Student: The target is an ester cyclase from a Gammaproteobacteria bacterium, possibly just one domain of it.

Target sequence: MSDEQNLQRVADFFQAMTDRNFDYIESFLAPDHQFFFPLSPVPLNRDAHIGMNREFGVSIPDVTWQIDDQFVAGDKVVTRGSISGTHQGDFQGVPASGNAMNVKYINIVQLRDGLNINEWDSLDTLSFMQQLGAVPPPR

Starting nanobody: QVQLQESGGGLVQAGGSLRLSCAASGSVSYILFWGWYRQAPGKQRELVAVIFSSVKWYADSVKGRFTISRDNAKNTVYLQMDSLRPEDTAVYYCNAILFTPGLEEYWGQGTQVTVSS

Tutor: Every structure and outcome here comes from computer prediction, and none has been measured in a laboratory.

Student: Numbering each chain sequentially, what happens with S to Y at position 53, in the nanobody's CDR2?

Tutor: Predicted binding is unchanged. The serine hydrogen-bonds to the target's E55 and, through its backbone, to Q92. Tyrosine keeps that backbone bond, bonds to the target's S59 and E55 backbone, and lies against E55, F56, F91 and Q92. The extra contacts bring no evident gain, so the starting design remains our template, the running best on which each mutant is built.

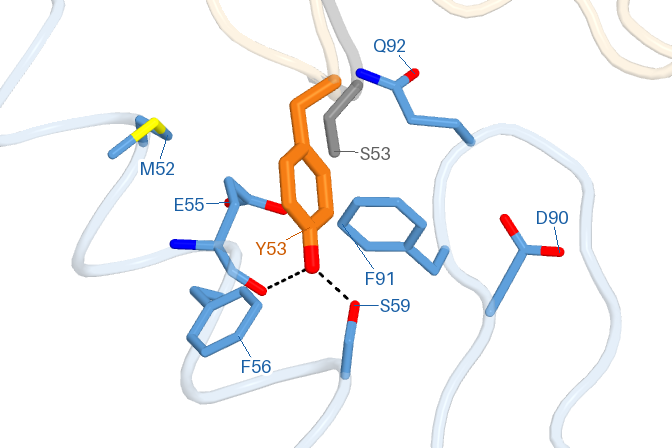
S to Y at position 53 near the target's E55, F56, S59, F91 and Q92, with the old side chain gray, the new one orange and target residues blue. In every panel, a dashed line is a polar contact in that particular model; the description keeps to bonds found in a majority of the models.

Student: What about L to E at position 32, in CDR1?

Tutor: This mutant is predicted to bind worse. The leucine rests against the target's L39 and Q92, while the glutamate mutant has no reliable placement. A charge probably sits poorly beside the greasy L39.

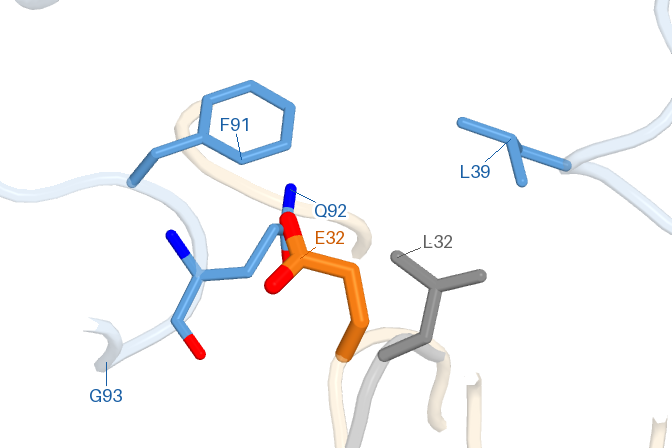
L to E at position 32, overlaid on the template's pose, near the target's L39 and Q92.

Student: And I to T at position 31, in CDR1, together with L to Y at position 103, in CDR3?

Tutor: The predicted effect is neutral. Either residue at 31 only grazes the target's Q92. Tyrosine at 103 keeps leucine's contact with the target's L39 but loses M129. Elsewhere, the binder's W57 replaces its L47 against the target's V42, and the binder's S53 and F99 let go of the target's Q92 and F128, respectively. Neither swap is kept.

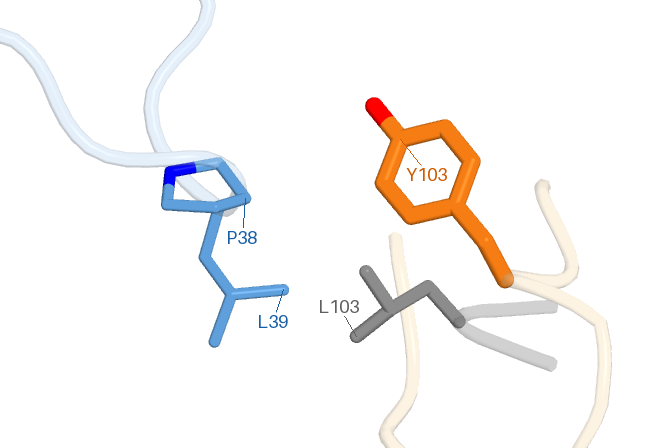
L to Y at position 103 beside the target's P38 and L39, with the old binder overlaid on the new pose.

Student: How does S to G at position 54, in CDR2, fare?

Tutor: It leaves predicted binding where it was. The serine hydrogen-bonds to the target's E55, and glycine does so through its backbone, so the hydroxyl seems dispensable.

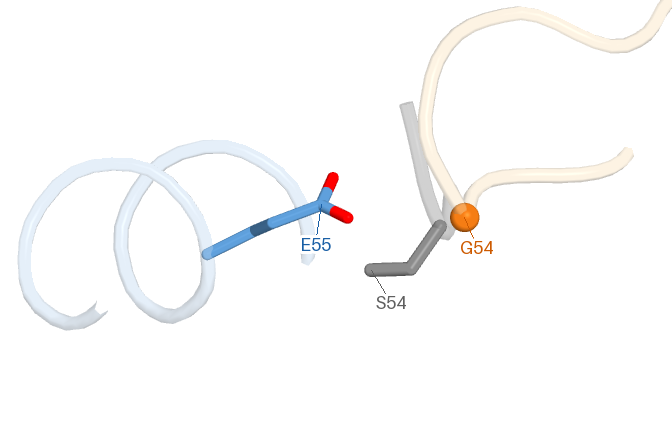
S to G at position 54 beside the target's E55.

Student: And S to K at position 54?

Tutor: Predicted binding is again unchanged. One might expect a salt bridge with the target's E55, but lysine only brushes it. Even losing serine's hydrogen bond has no evident cost, and the template keeps S54.

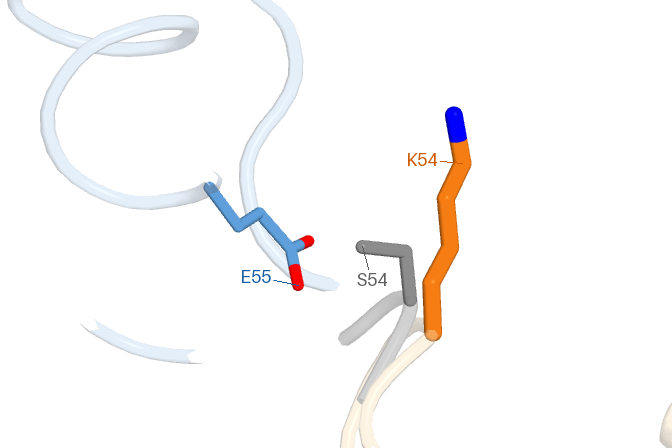
S to K at position 54 beside the target's E55.

Student: What does L to M at position 32 do?

Tutor: It makes no real difference to predicted binding. Methionine meets the target's L39 and Q92 just as leucine does. Set beside the glutamate result, this suggests that the site accepts more than one nonpolar shape.

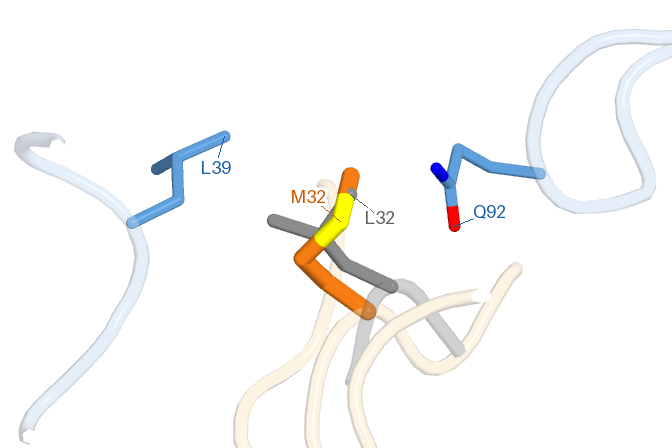
L to M at position 32 with the target's L39 and Q92.

Student: What about F to E at position 52, in CDR2?

Tutor: Predicted binding is reduced. The binder's phenylalanine nestles against the target's F37, M52 and Q92, and with glutamate the model finds no convincing pose. The likely problem is trading a ring for a charge on a largely hydrophobic patch.

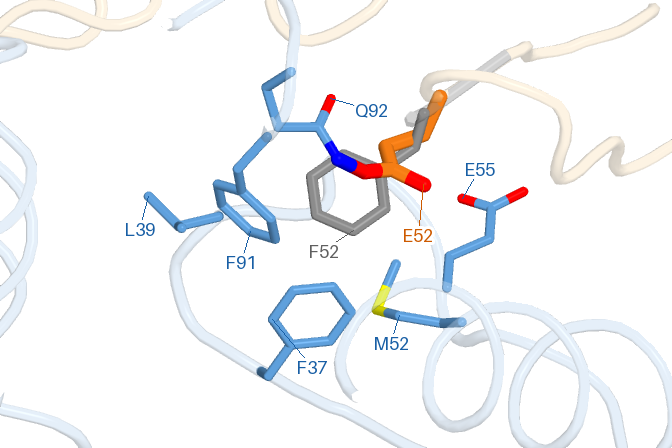
F to E at position 52 near the target's F37, M52, E55 and Q92.

Student: And V to N at position 55, in the same loop?

Tutor: The predicted effect is negative. The binder's valine sits against A48 and M52 on a target helix, whereas the asparagine mutant cannot be placed with confidence. Those nonpolar side chains offer an amide little to bond with, which may explain the loss.

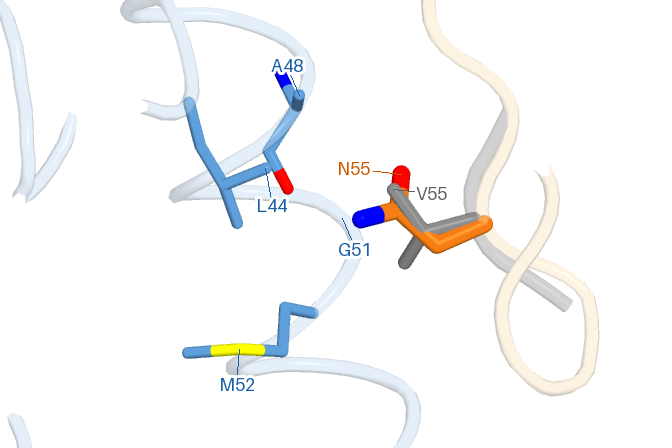
V to N at position 55, overlaid on the template's pose, near the target's A48, G51 and M52.

Student: Suppose we combine W to F at position 57, in CDR2, with T to F at position 100, in CDR3.

Tutor: That pair is predicted to bind worse, and its pose is uncertain. In the template, the tryptophan only skims the target's N45, and the threonine its M129 and V135. Such light contacts don't explain the loss, and neither swap can be singled out.

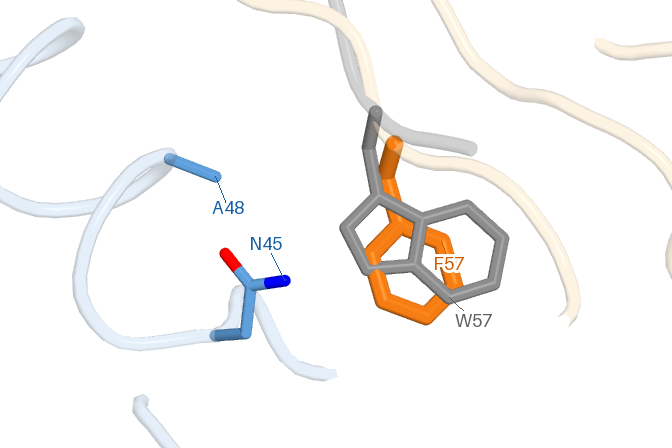
W to F at position 57 near the target's N45 and A48.

Student: What about F to K at position 52 with S to G at position 54?

Tutor: Predicted binding is reduced, with no trustworthy pose. Glycine at 54 is neutral alone, so suspicion falls on the lysine, which removes the ring from the target's F37 and M52. That patch seems to dislike either charge.

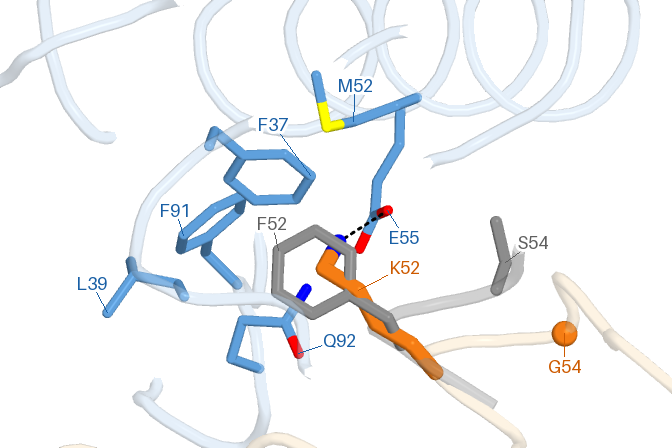
F to K at position 52 and S to G at position 54 near the target's F37, M52, E55 and Q92.

Student: And T to V at position 100?

Tutor: The mutant is predicted to bind about as well as the template. Valine resembles threonine in shape and makes the same faint contact with the target's M129 and V135, so the hydroxyl appears to matter little.

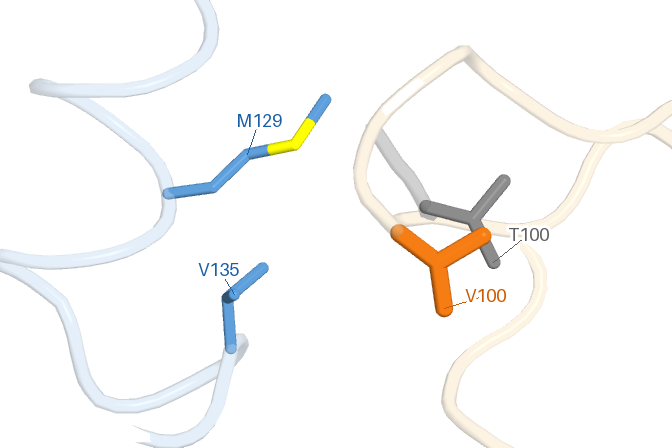
T to V at position 100 near the target's M129 and V135.

Student: How about S to G at position 53 together with T to D at position 100?

Tutor: Predicted binding is improved, and this mutant becomes the template. Glycine gives up serine's hydrogen bond to the target's E55 but keeps the backbone bond to Q92. Aspartate, like threonine, hardly reaches the target's M129 and V135. The binder's F99 and P101 also lose the target's F128 and L126, respectively. The contacts don't account for the gain, and neither swap can claim it alone.

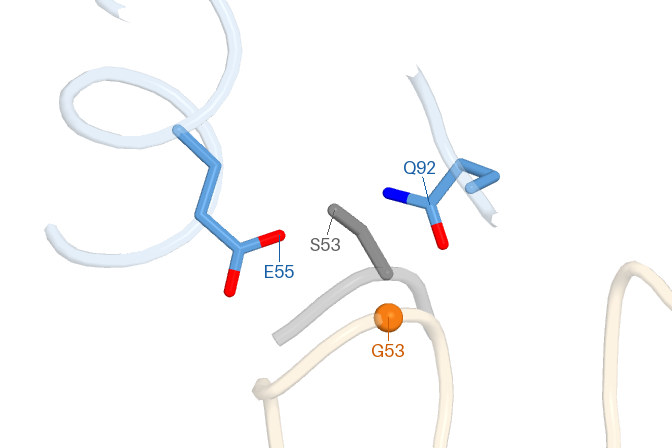
S to G at position 53 with the target's E55 and Q92.

Student: What happens with L to I at position 32?

Tutor: This one is predicted to bind better, so the swap is carried forward. In the current template, leucine touches just the target's L39, while isoleucine also reaches Q92. New contacts appear between the binder's F33, F52 and W57 and the target's V42, L39 and N45, respectively. Isoleucine stays nonpolar, and its branching near the backbone may seat the surrounding loops more snugly.

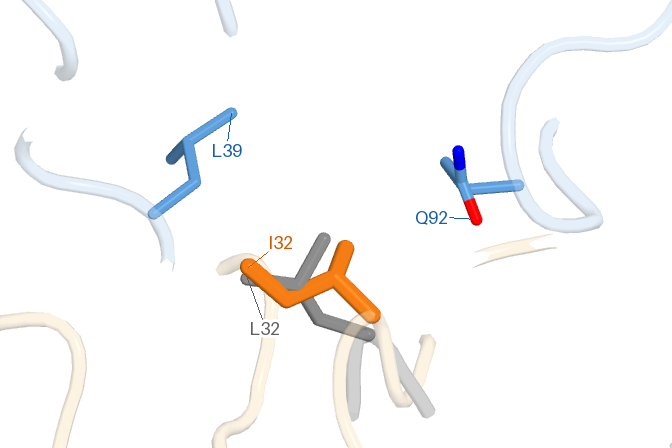
L to I at position 32 with the target's L39 and Q92.

Student: And Y to M at position 30, in CDR1?

Tutor: Predicted binding is sharply reduced. Tyrosine spans the target's G93, V94, P95 and A134, but methionine holds only G93 and V94. The binder's F99 also loses the target's F91 and V94, and its F33 loses S40. A broad ring probably covers these loops, and supports neighbouring contacts, in a way a thin, flexible chain cannot.

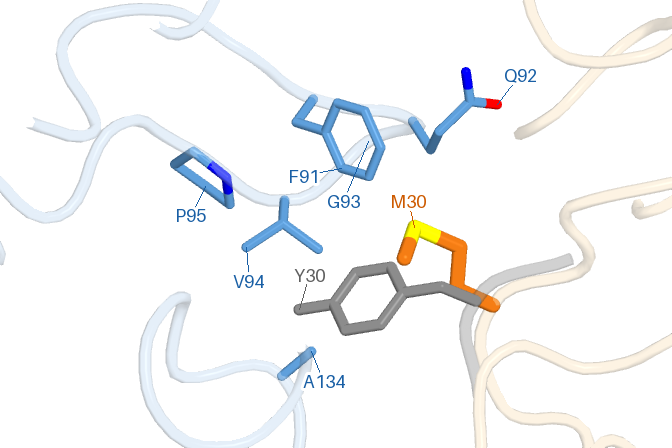
Y to M at position 30 near the target's G93, V94, P95 and A134.

Student: What about I to L at position 31 with L to F at position 103?

Tutor: The predicted effect is strongly negative, and no dependable pose emerges. In the template, I31 grazes the target's Q92, while L103 fits against the target's L39, T125 and M129. Crowding by the ring is conceivable, but tyrosine is tolerated at 103 in the earlier double mutant, so the cause stays unresolved.

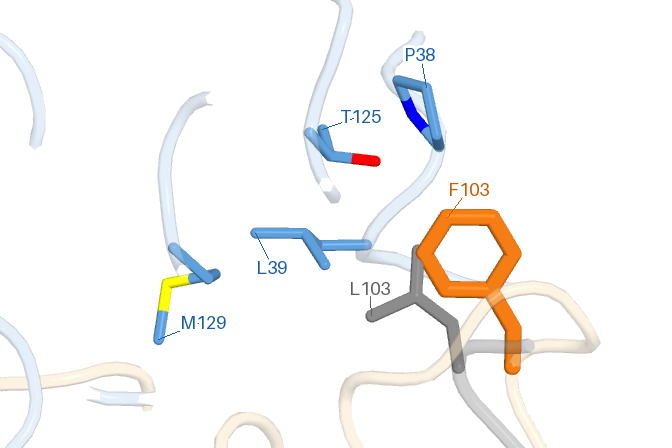
L to F at position 103 near the target's P38, L39, T125 and M129.

Student: And I to R at position 97, in CDR3?

Tutor: Predicted binding is greatly improved, making this the new template. Isoleucine leans on the target's P41. Arginine keeps that contact and adds a hydrogen bond to the backbone of the target's P38. Its long stem presumably supplies the packing while its tip reaches the carbonyl oxygen. Meanwhile, the binder's F52 takes over the target's S40 from F33, and the binder's Y30 loses the target's P95.

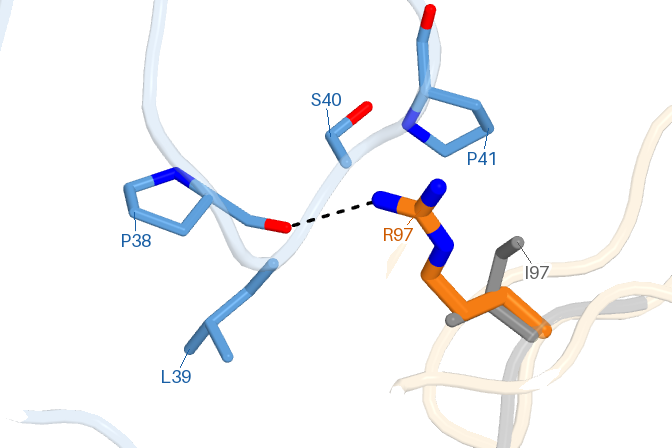
I to R at position 97 beside the target's P38, L39, S40 and P41.

Student: What does N to T at position 95, at the base of CDR3, do?

Tutor: The mutant is predicted to bind much worse. Asparagine just brushes the target's P41, and threonine makes no consistent contact. So small a change hardly explains the drop, though the asparagine may help shape the binder itself.

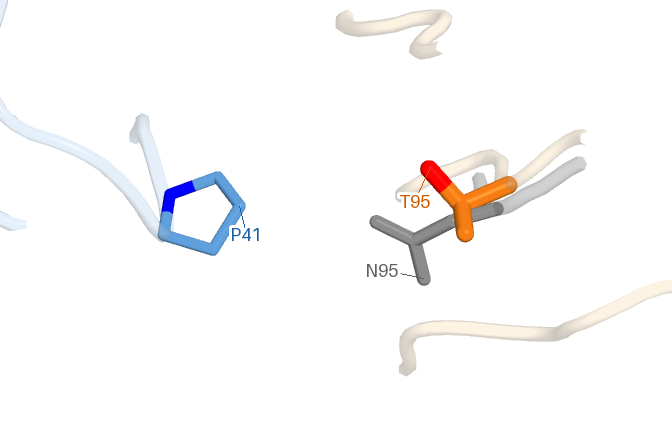
N to T at position 95 near the target's P41.

Student: And F to Y at position 33, in CDR1?

Tutor: Predicted binding is heavily reduced. Phenylalanine lies against the target's P41 and V42, and tyrosine retains only P41. The binder's Y30 and V50 pick up the target's P95 and P41, respectively, but its I32 loses Q92, its F52 loses S40, and its S54 loses a backbone bond to E55. The added hydroxyl may not fit this nonpolar spot, nudging the interface out of place.

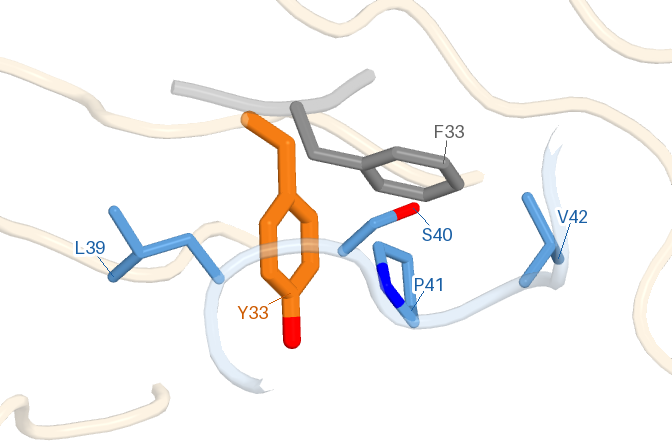
F to Y at position 33 beside the target's L39, S40, P41 and V42.

Student: Which design comes out best overall?

Tutor: The template carrying I32, G53, R97 and D100. It is predicted to bind far better than the start, with a confidently modelled interface.

Its sequence is: QVQLQESGGGLVQAGGSLRLSCAASGSVSYIIFWGWYRQAPGKQRELVAVIFGSVKWYADSVKGRFTISRDNAKNTVYLQMDSLRPEDTAVYYCNARLFDPGLEEYWGQGTQVTVSS

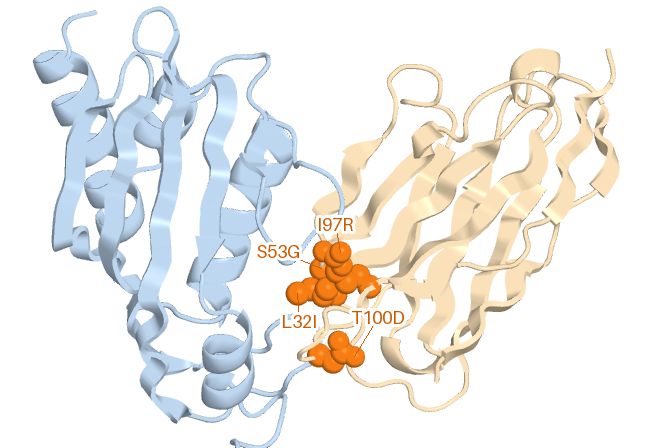
The final complex, with the target pale blue, the binder pale orange and the side chains that differ from the start as orange spheres.

Student: So what does this target want from a binder?

Tutor: The predictions favor a mostly nonpolar surface with a few well-placed hydrogen bonds. Against the target's loop from F37 to V42, they favor isoleucine at binder position 32, phenylalanine at 33, and arginine at 97 to reach the P38 backbone. The binder's F52 bridges that loop and the target's M52, while its V55 covers the helix at A48, G51 and M52. The binder's Y30 lies across the target's G93, V94 and A134.

In CDR3, F99 contacts a broad hydrophobic patch that includes the target's F91, V94, M129 and L132, with the binder's P101 and L103 nearby, though F99 and P101 are never varied. Binder positions 53 and 54 hydrogen-bond to the target's Q92 and E55 and tolerate different side chains. Glycine at 53 and aspartate at 100 are favored as a pair.

The predictions argue against glutamate at binder position 32, either charge at 52, asparagine at 55, methionine at 30 and tyrosine at 33. They also disfavor the double swaps giving F57 with F100 and L31 with F103, and they favor keeping the binder's N95, however little it touches the target.